Mutations in an antibody Fv against a CHC2 zinc finger protein

Target, a CHC2 zinc finger domain-containing protein from Limosilactobacillus fermentum: MVKDNNYVEQLKGMLPQYLDILGVSTKRPFKCLNPNHMDKTPSMSFDAKDGRHVHCFGCGATLDIFDLIAVNELKSPVIDGPDGKPKVEYSFSEAYNKILQVFNVDAKPILKVNINSLKMNERAN

Starting Fv: VH: QVKLVESGGGVVQPGRSLRLSCEASGFPVSKVAMHWVRQAPGKGLEWVAVIRKHRGRKYYADSVKGRFTISRDNSKNTVFMQMDSLRAEDTAVYYCHRFTITENGASDYWGQGTLVTVSS VL: DIQMTQSPSTLSASVGDRVTITCRASQFIYDDLAWYQQKPGKAPKLLIYKIDKLQSGVPSRFSGSGSETHFTLTISSLQPDDVATYYCQEYRILPWTFGQGTKVEIK

Folding the sequences together gives this model.
């Protein structure tokens, strides 16, 4: 039921926490998390400016937490887009629900959505 | 000069087969993804299939999966679509399409389309 | 699969009017959104890619905007040459999907 842009943006900000779960450092390059890139030397790094992406200077992947959840938890395929860059293909609702599960986020706000604010109103409909 | 020319359309009965061709010039078809997009009379655009560059991995819309086969012949610089077990719902103009994005912008090329009519 | 919902289905306006067409994706498609123009008997023509990038040779009166699931195509001053059907398309996930189209007419 509930995919709210505000909650989606909040979840995107949790990328550092997910990288910690994966055991990679946000302060140094690490092996690329694109399963189609057999990385011999670390080529992926965390984007400290936006806090929402990792970027590989080898294969050109730019991945957010939804992409990484899809790759690591859902085993989603990675296919090149029209720009030749990797794109993870997944059902957004499936990835969203998996993130909630991984972080043990209470589904209570989703089930009890009542519109009292501009953000809450946009969520409902 | 990039150009795409489709051929092979026609009128056929349900259950029959047709093979469409898309002859490309100005670029090698093996180096870009090549798509088929169709448009039923008076209706919108529907993506049908792709053959990807290099190794030629193929993907299909569910509506045609198992009945249509995209392929290419690099020596003829031609993309094909074999259409088996045709149905009335397959009646459409079929376009060959190339869409790529680079740092310098997008390349968007369509053929003129070839009409397939499936009717009793 | 992604559903692209386009509105309005038909739009009638006068020469010089600002025209806005909207497109909604059933899931986030990031910036993988294009707009096409199609005239009767012709193949579609790309107008806009990556939400707001104007294709070479397209008049500057065309612009795109939006984010993630809500997108718009704007014609700042409608011209007779702009009579056509317009389609949005996502290119995030195969199968790629198009909106149902918006037919733009001159009053």
């Amino acid at each position: 039921m509930v995919k709210d842009n505000n909650y989606v943006e909040q979840l995107k900000g949790m990328l550092p926490q997910y990288l910690d779960i994966l055991g990679v450092s946000t302060k140094r390059p690490f092996k690329c998390l694109n399963p189609n890139h057999m990385d011999k030397t670390p080529s992926m790094s965390f984007d400290a400016k936006d806090g929402r992406h990792v970027h590989c200077f080898g294969c050109g992947a730019t991945l957010d937490i939804f992409d990484l959840i899809a790759v690591n938890e859902l085993k989603s395929p990675v296919i090149d887009g029209p720009d030749g860059k990797p794109k993870v293909e997944y059902s957004f609702s499936e990835a969203y629900n998996k993130i909630l599960q991984v972080f043990n986020v209470d589904a209570k706000p989703i089930l009890k959505v009542n519109i009292n604010s501009l953000k809450m109103n946009e969520r409902a409909n | 000069q990039v150009k795409l020319v489709e051929s092979g359309g026609g009128v056929v009965q349900p259950g029959r087969s047709l093979r469409l061709s898309c002859e490309a010039s100005g670029f090698p078809v093996s180096k870009v993804a090549m798509h088929w997009v169709r448009q039923a009379p008076g209706k919108g655009l529907e993506w049908v299939a792709v053959i990807r560059k290099h190794r030629g991995r193929k993907y299909y819309a569910d509506s045609v999966k198992g009945r249509f086969t995209i392929s290419r012949d690099n020596s003829k610089n031609t993309v094909f679509m074999q259409m088996d077990s045709l149905r009335a719902e397959d009646t459409a103009v079929y376009y060959c399409h190339r869409f790529t994005i680079t740092e310098n912008g997008a390349s968007d090329y369509w053929g003129q389309g070839t009409l397939v009519t499936v009717s009793s | 699969d992604i559903q692209m919902t386009q509105s309005p289905s038909t739009l009638s306006a006068s020469v010089g009017d600002r025209v806005t067409i909207t497109c909604r994706a059933s899931q986030f498609i990031y910036d993988d959104l294009a707009w096409y123009q199609q005239k009767p008997g012709k193949a579609p023509k790309l107008l806009i890619y990556k939400i707001d990038k104007l294709q070479s040779g397209v008049p500057s009166r065309f612009s795109g905007s939006g984010s993630e699931t809500h997108f718009t195509l704007t014609i700042s001053s409608l011209q007779p040459d702009d009579v056509a059907t317009y389609y949005c398309q996502e290119y995030r996930i195969l199968p790629w999907t198009f909106g149902q189209g918006t037919k733009v007419e001159i009053k």

The site centered on target residues V78 to F92, where two short strands flanked a loop bearing P82 and D83. Beside them lay acidic D64 and D67, and helical residues including K12. Binder residues are prefixed VH or VL, and bare names belong to the target. Numbering is sequential along each chain. All structures were modeled, so every outcome is a prediction rather than a measurement. The starting Fv was the first template, the running best on which mutants were built.

1. VH H54F and VH R57Q changed two CDR-H2 residues that had no lasting contact with the target. The mutant was far inferior by the score. It could not be placed reliably on the target, and the contacts did not explain why.

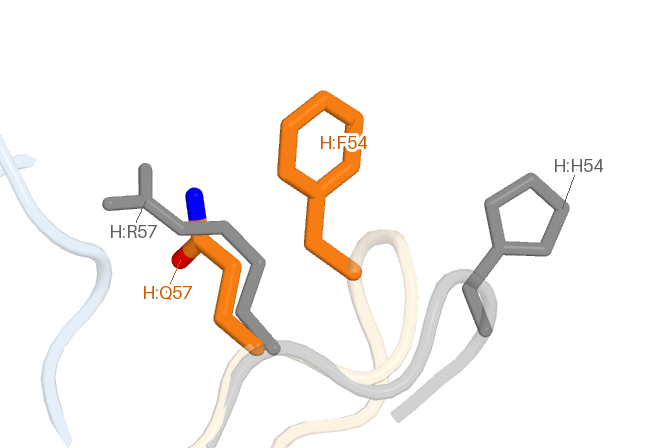
VH H54F and VH R57Q on the template's pose, with old side chains gray and new ones orange; target residues, blue in close-ups, are too distant to appear. Only one of the repeated predictions is pictured each time, with dashes for its possible hydrogen bonds; the text follows the consensus of the predictions, so the two can differ.

2. VH I101L was paired with VL L94R. The isoleucine had rested against P82 and D83, with a backbone hydrogen bond to P82, while VL L94 had a backbone hydrogen bond to E89. Superior by the score, this mutant became the template. VH L101 kept the old contacts, and VL R94 added packing against I79 and E89, a plausible source of the gain, though this pair alone could not establish it.

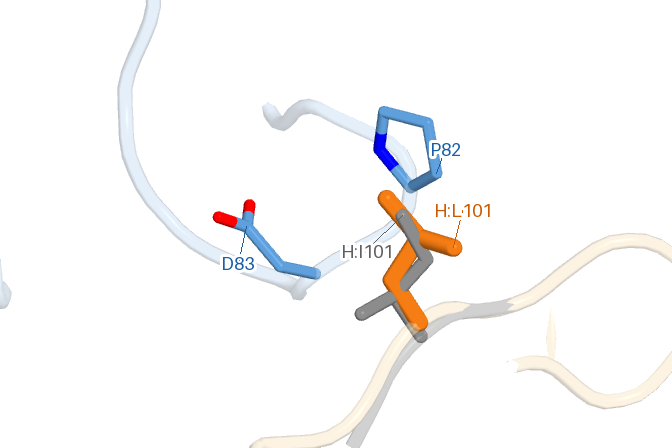
VH I101L beside P82 and D83.

3. VL Y91R replaced a tyrosine that touched P82 and had a backbone bond to K87, and VL R94F replaced the arginine lying against I79 and E89. The result was far inferior. No dependable binding mode emerged, and either mutation could have been responsible.

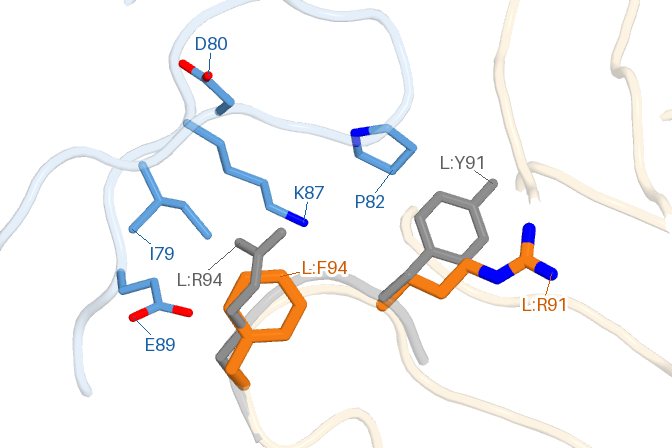
VL R94F and VL Y91R near I79, P82, K87 and E89.

4. VH L101I restored isoleucine at the P82 and D83 contact, while VL R92Y replaced the arginine salt-bridged to D67. By the score, the pair was far inferior, and its placement was uncertain. Loss of the charge pair was a likely cause, since tyrosine is neutral.

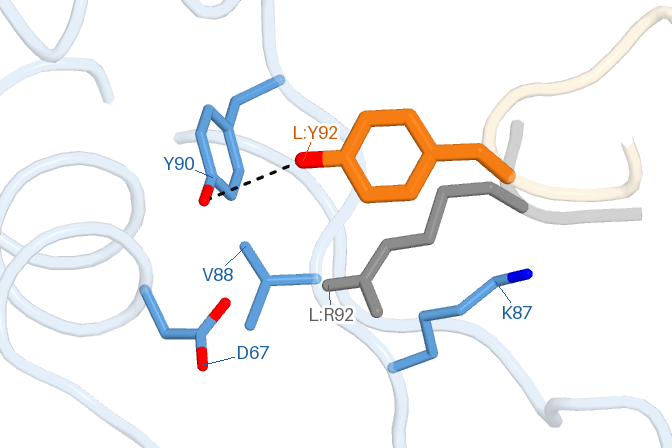
VL R92Y with D67, K87, V88 and Y90.

5. VH L101I was made alone, where leucine had touched P82 and D83. It proved superior and was carried forward. The contacts were unchanged and did not explain the preference. Because this template differed from the start only by VL L94R, that mutation accounted for the gain in mutant 2. The comparison also tied the loss in mutant 4 to VL R92Y.

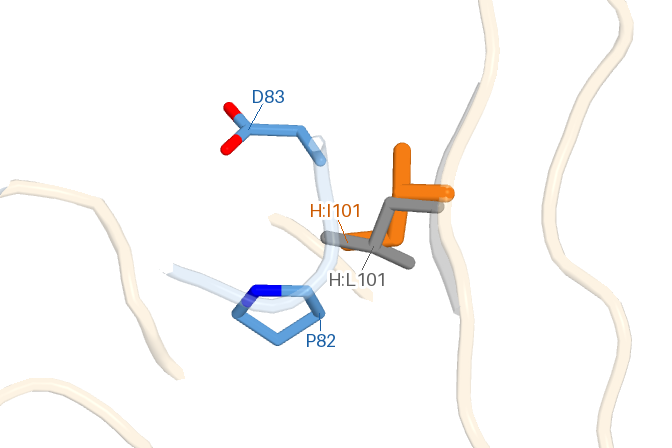
VH L101I beside P82 and D83.

6. VL R92Y was combined with VL I93L. The arginine had paired with D67 and lain against the similarly charged K87, and the isoleucine had touched E89. This mutant scored as far inferior and had no reliable pose. VL R92Y was probably enough to cause this, leaving the effect of VL I93L unknown.

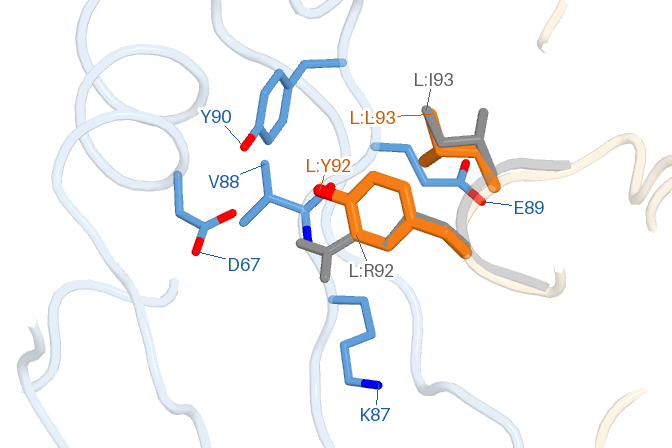
VL R92Y and VL I93L on the template's pose, near D67, K87 and E89.

7. VL F28Y altered a CDR-L1 ring that sat against V8 and F92. VL R94H replaced an arginine that touched I79 and held E89 through packing, a backbone bond and, in this template, a salt bridge. The mutant was superior by the score, and both mutations entered the template. VL Y28 still touched F92 and traded the V8 contact for a hydrogen bond to K12. VL H94 bonded to E89 through both backbone and side chain. Either new bond may have helped.

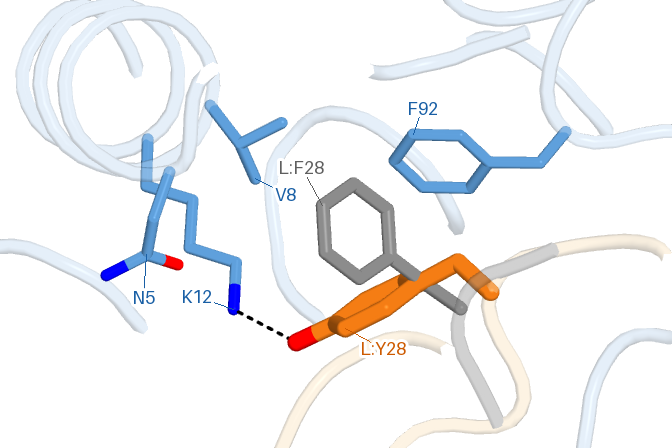
VL F28Y among N5, V8, K12 and F92.

8. VH R52Y replaced an arginine that lay against I79 and D80 and bonded to the D80 backbone, and VH I101V shortened the side chain on P82 and D83. The pair was far inferior. The Fv shifted, VH Y52 kept only the D80 packing, and VH V101 merely grazed its partners. VL Q27 also lost its Y90 bond and F92 packing, suggesting that the disturbance spread across the interface.

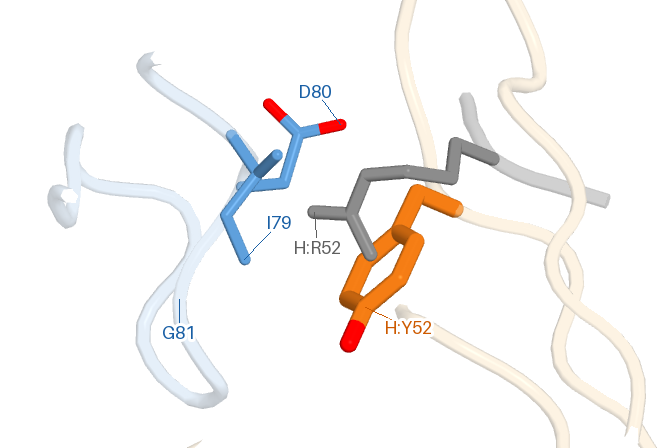
VH R52Y with I79, D80 and G81.

9. VL Y28T removed the ring that contacted K12 and F92, and VL R92K changed the arginine that engaged D67, K87 and the V88 backbone. By the score, this was far inferior to the template. In a shifted pose, VL T28 retained only F92 and VL K92 only the V88 bond. A salt bridge from VL E68 to K12 and packing of VL H94 against I79 did not compensate. Lysine may have lacked the reach for D67, although its effect was not isolated.

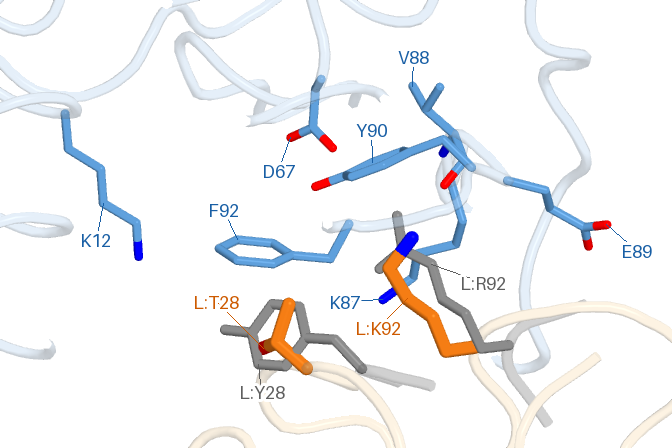
VL R92K and VL Y28T near K12, D67, V88 and F92.

10. VL Q27M and VL Y28V changed neighbors that both touched F92. The glutamine had also hydrogen-bonded to the Y90 and F92 backbones, and the tyrosine to K12. The mutant came out far inferior, with no trustworthy placement. Neither new side chain could supply those bonds, which probably contributed.

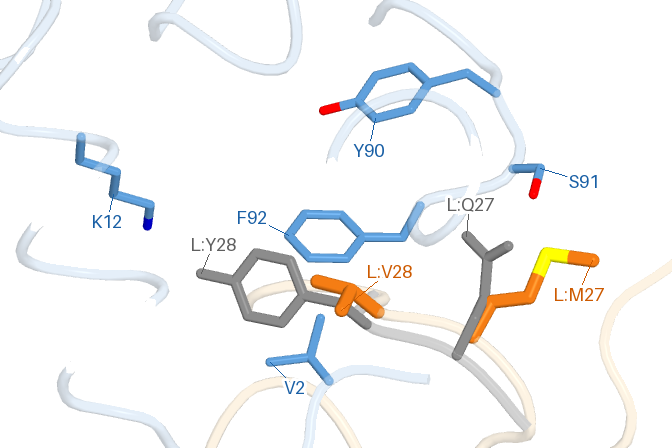
VL Q27M and VL Y28V on the template's pose, near K12, Y90 and F92.

11. VL I93K and VL H94I replaced residues that met E89 through packing and hydrogen bonds, respectively. The combination was inferior by the score. The pose moved, and VL K93 lay against E89 without forming a salt bridge. VL I94 kept only the backbone bond, so the missing side-chain bond was a possible cause.

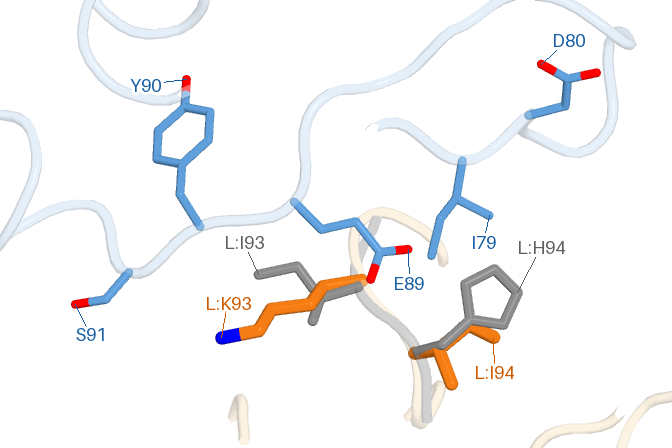
VL I93K and VL H94I near I79, E89 and Y90.

12. VH I101D put an acid where isoleucine had touched P82 and D83, and VL Y30W replaced a tyrosine hydrogen-bonded to D64 and Y90. The mutant was far inferior. VH D101 bonded to the P82 and D83 backbones but lost the packing, while VL W30 leaned on Y90 and F92 without the tyrosine's bonds. The Fv moved, and VL Q27 lost its contacts. Either mutation might have driven the decline.

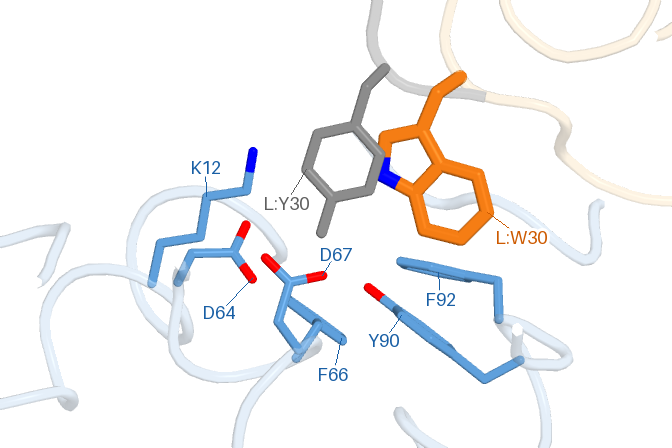
VL Y30W near D64, D67, Y90 and F92.

13. VL H94I alone replaced the histidine hydrogen-bonded to E89. It scored as inferior. Only the backbone bond remained, which supported a role for the polar side chain and suggested that this mutation could account for the result of mutant 11.

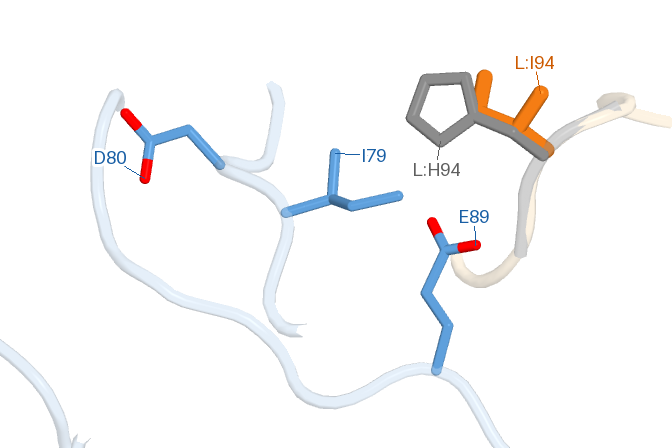
VL H94I with I79, D80 and E89.

14. VH F99R replaced a CDR-H3 ring resting on P82. This single mutation was far inferior by the score. The arginine hardly reached P82, and in the altered pose VH Y59 and VH I101 lost their packing, despite new contacts from VH T102, VL Y30 and VL Y91. A flexible, charged side chain was probably a poor substitute for an aromatic face against proline.

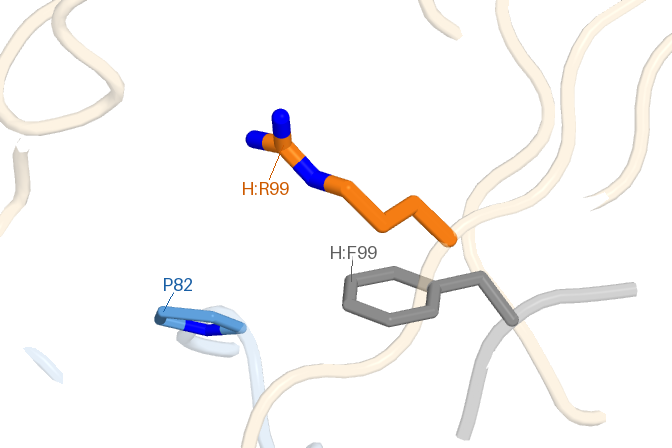
VH F99R beside P82.

15. VL H94L put the starting leucine in place of the histidine bonded to E89. The result was inferior to the template. Like isoleucine, leucine kept only the backbone bond, consistent with E89 favoring a hydrogen-bond donor here.

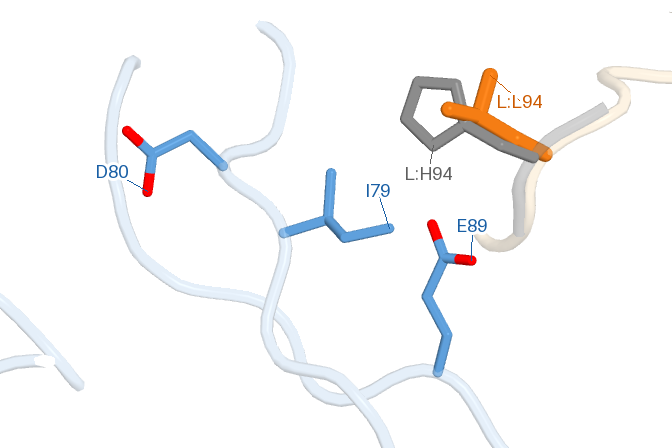
VL H94L with I79, D80 and E89.

16. VL R92L replaced the arginine that paired with D67, touched K87 and bonded to the V88 backbone. By the score it was far inferior, and the Fv could not be positioned with confidence. Leucine offered neither a charge nor a side-chain donor, which likely explained the loss.

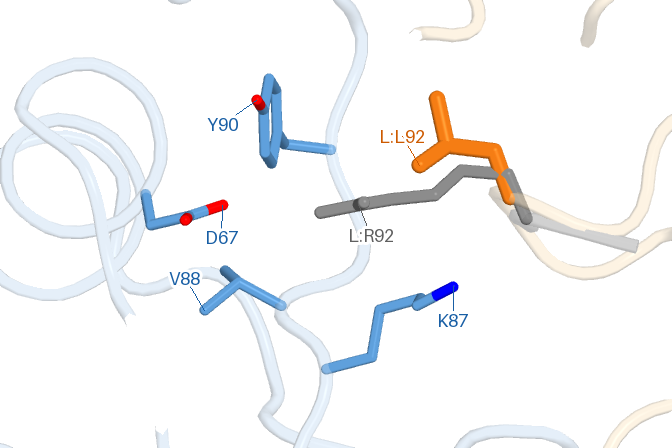
VL R92L with D67, K87, V88 and Y90.

17. VH T100L changed a residue that only brushed P82, and VL Y28R replaced the tyrosine contacting K12 and F92. The pair was far inferior. VH L100 remained peripheral, and VL H94 gained contact with I79. VL R28 still touched F92 but brought positive charge close to K12. Repulsion was a reasonable explanation, though neither mutation was tested alone.

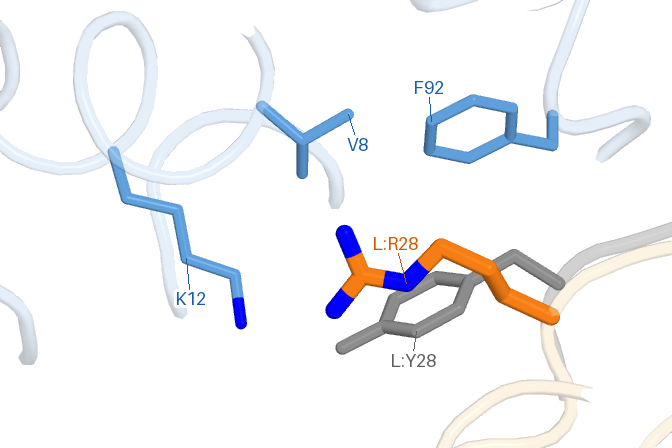
VL Y28R with V8, K12 and F92.

The best design was mutant 7, which differed from the start by VL F28Y and VL L94H. It was far superior to the start by the score, and its interface was modeled with confidence.

Final Fv: VH: QVKLVESGGGVVQPGRSLRLSCEASGFPVSKVAMHWVRQAPGKGLEWVAVIRKHRGRKYYADSVKGRFTISRDNSKNTVFMQMDSLRAEDTAVYYCHRFTITENGASDYWGQGTLVTVSS VL: DIQMTQSPSTLSASVGDRVTITCRASQYIYDDLAWYQQKPGKAPKLLIYKIDKLQSGVPSRFSGSGSETHFTLTISSLQPDDVATYYCQEYRIHPWTFGQGTKVEIK

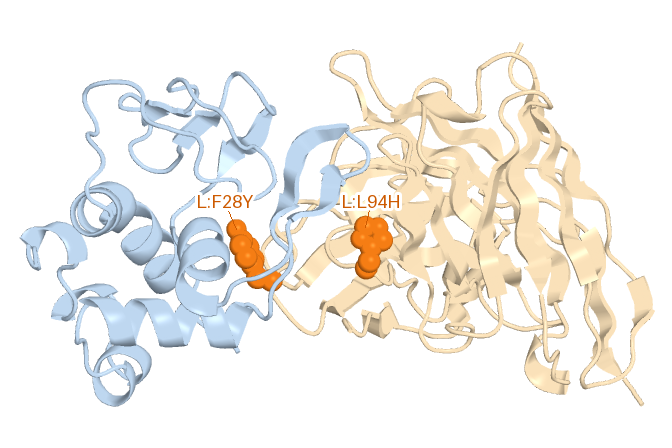
The final complex, with the target pale blue, the binder pale orange, and VL Y28 and VL H94 as orange spheres.

Against this target, the predictions favored an aromatic and nonpolar surface around P82, built from VH F99, VH I101, VL Y91 and VL W96, with isoleucine preferred to leucine at VH 101. They favored arginine at VL 92, reaching D67, and a hydrogen-bond donor at VL 94 facing E89, where histidine and arginine each outperformed leucine.

Evidence elsewhere came only from paired mutations. It favored side chains that both pack and hydrogen-bond: VL Q27 at Y90 and F92, VL Y28 at K12 and F92, VL Y30 at D64 and Y90, and VH R52 at I79 and D80.

The predictions argued against arginine at VH 99, tyrosine or leucine at VL 92, aliphatic residues at VL 94 and, less certainly, positive charge beside K12. They also gave reason for caution with CDR-H2 residues that made no lasting contact, since changing VH H54 and VH R57 together sharply reduced predicted binding.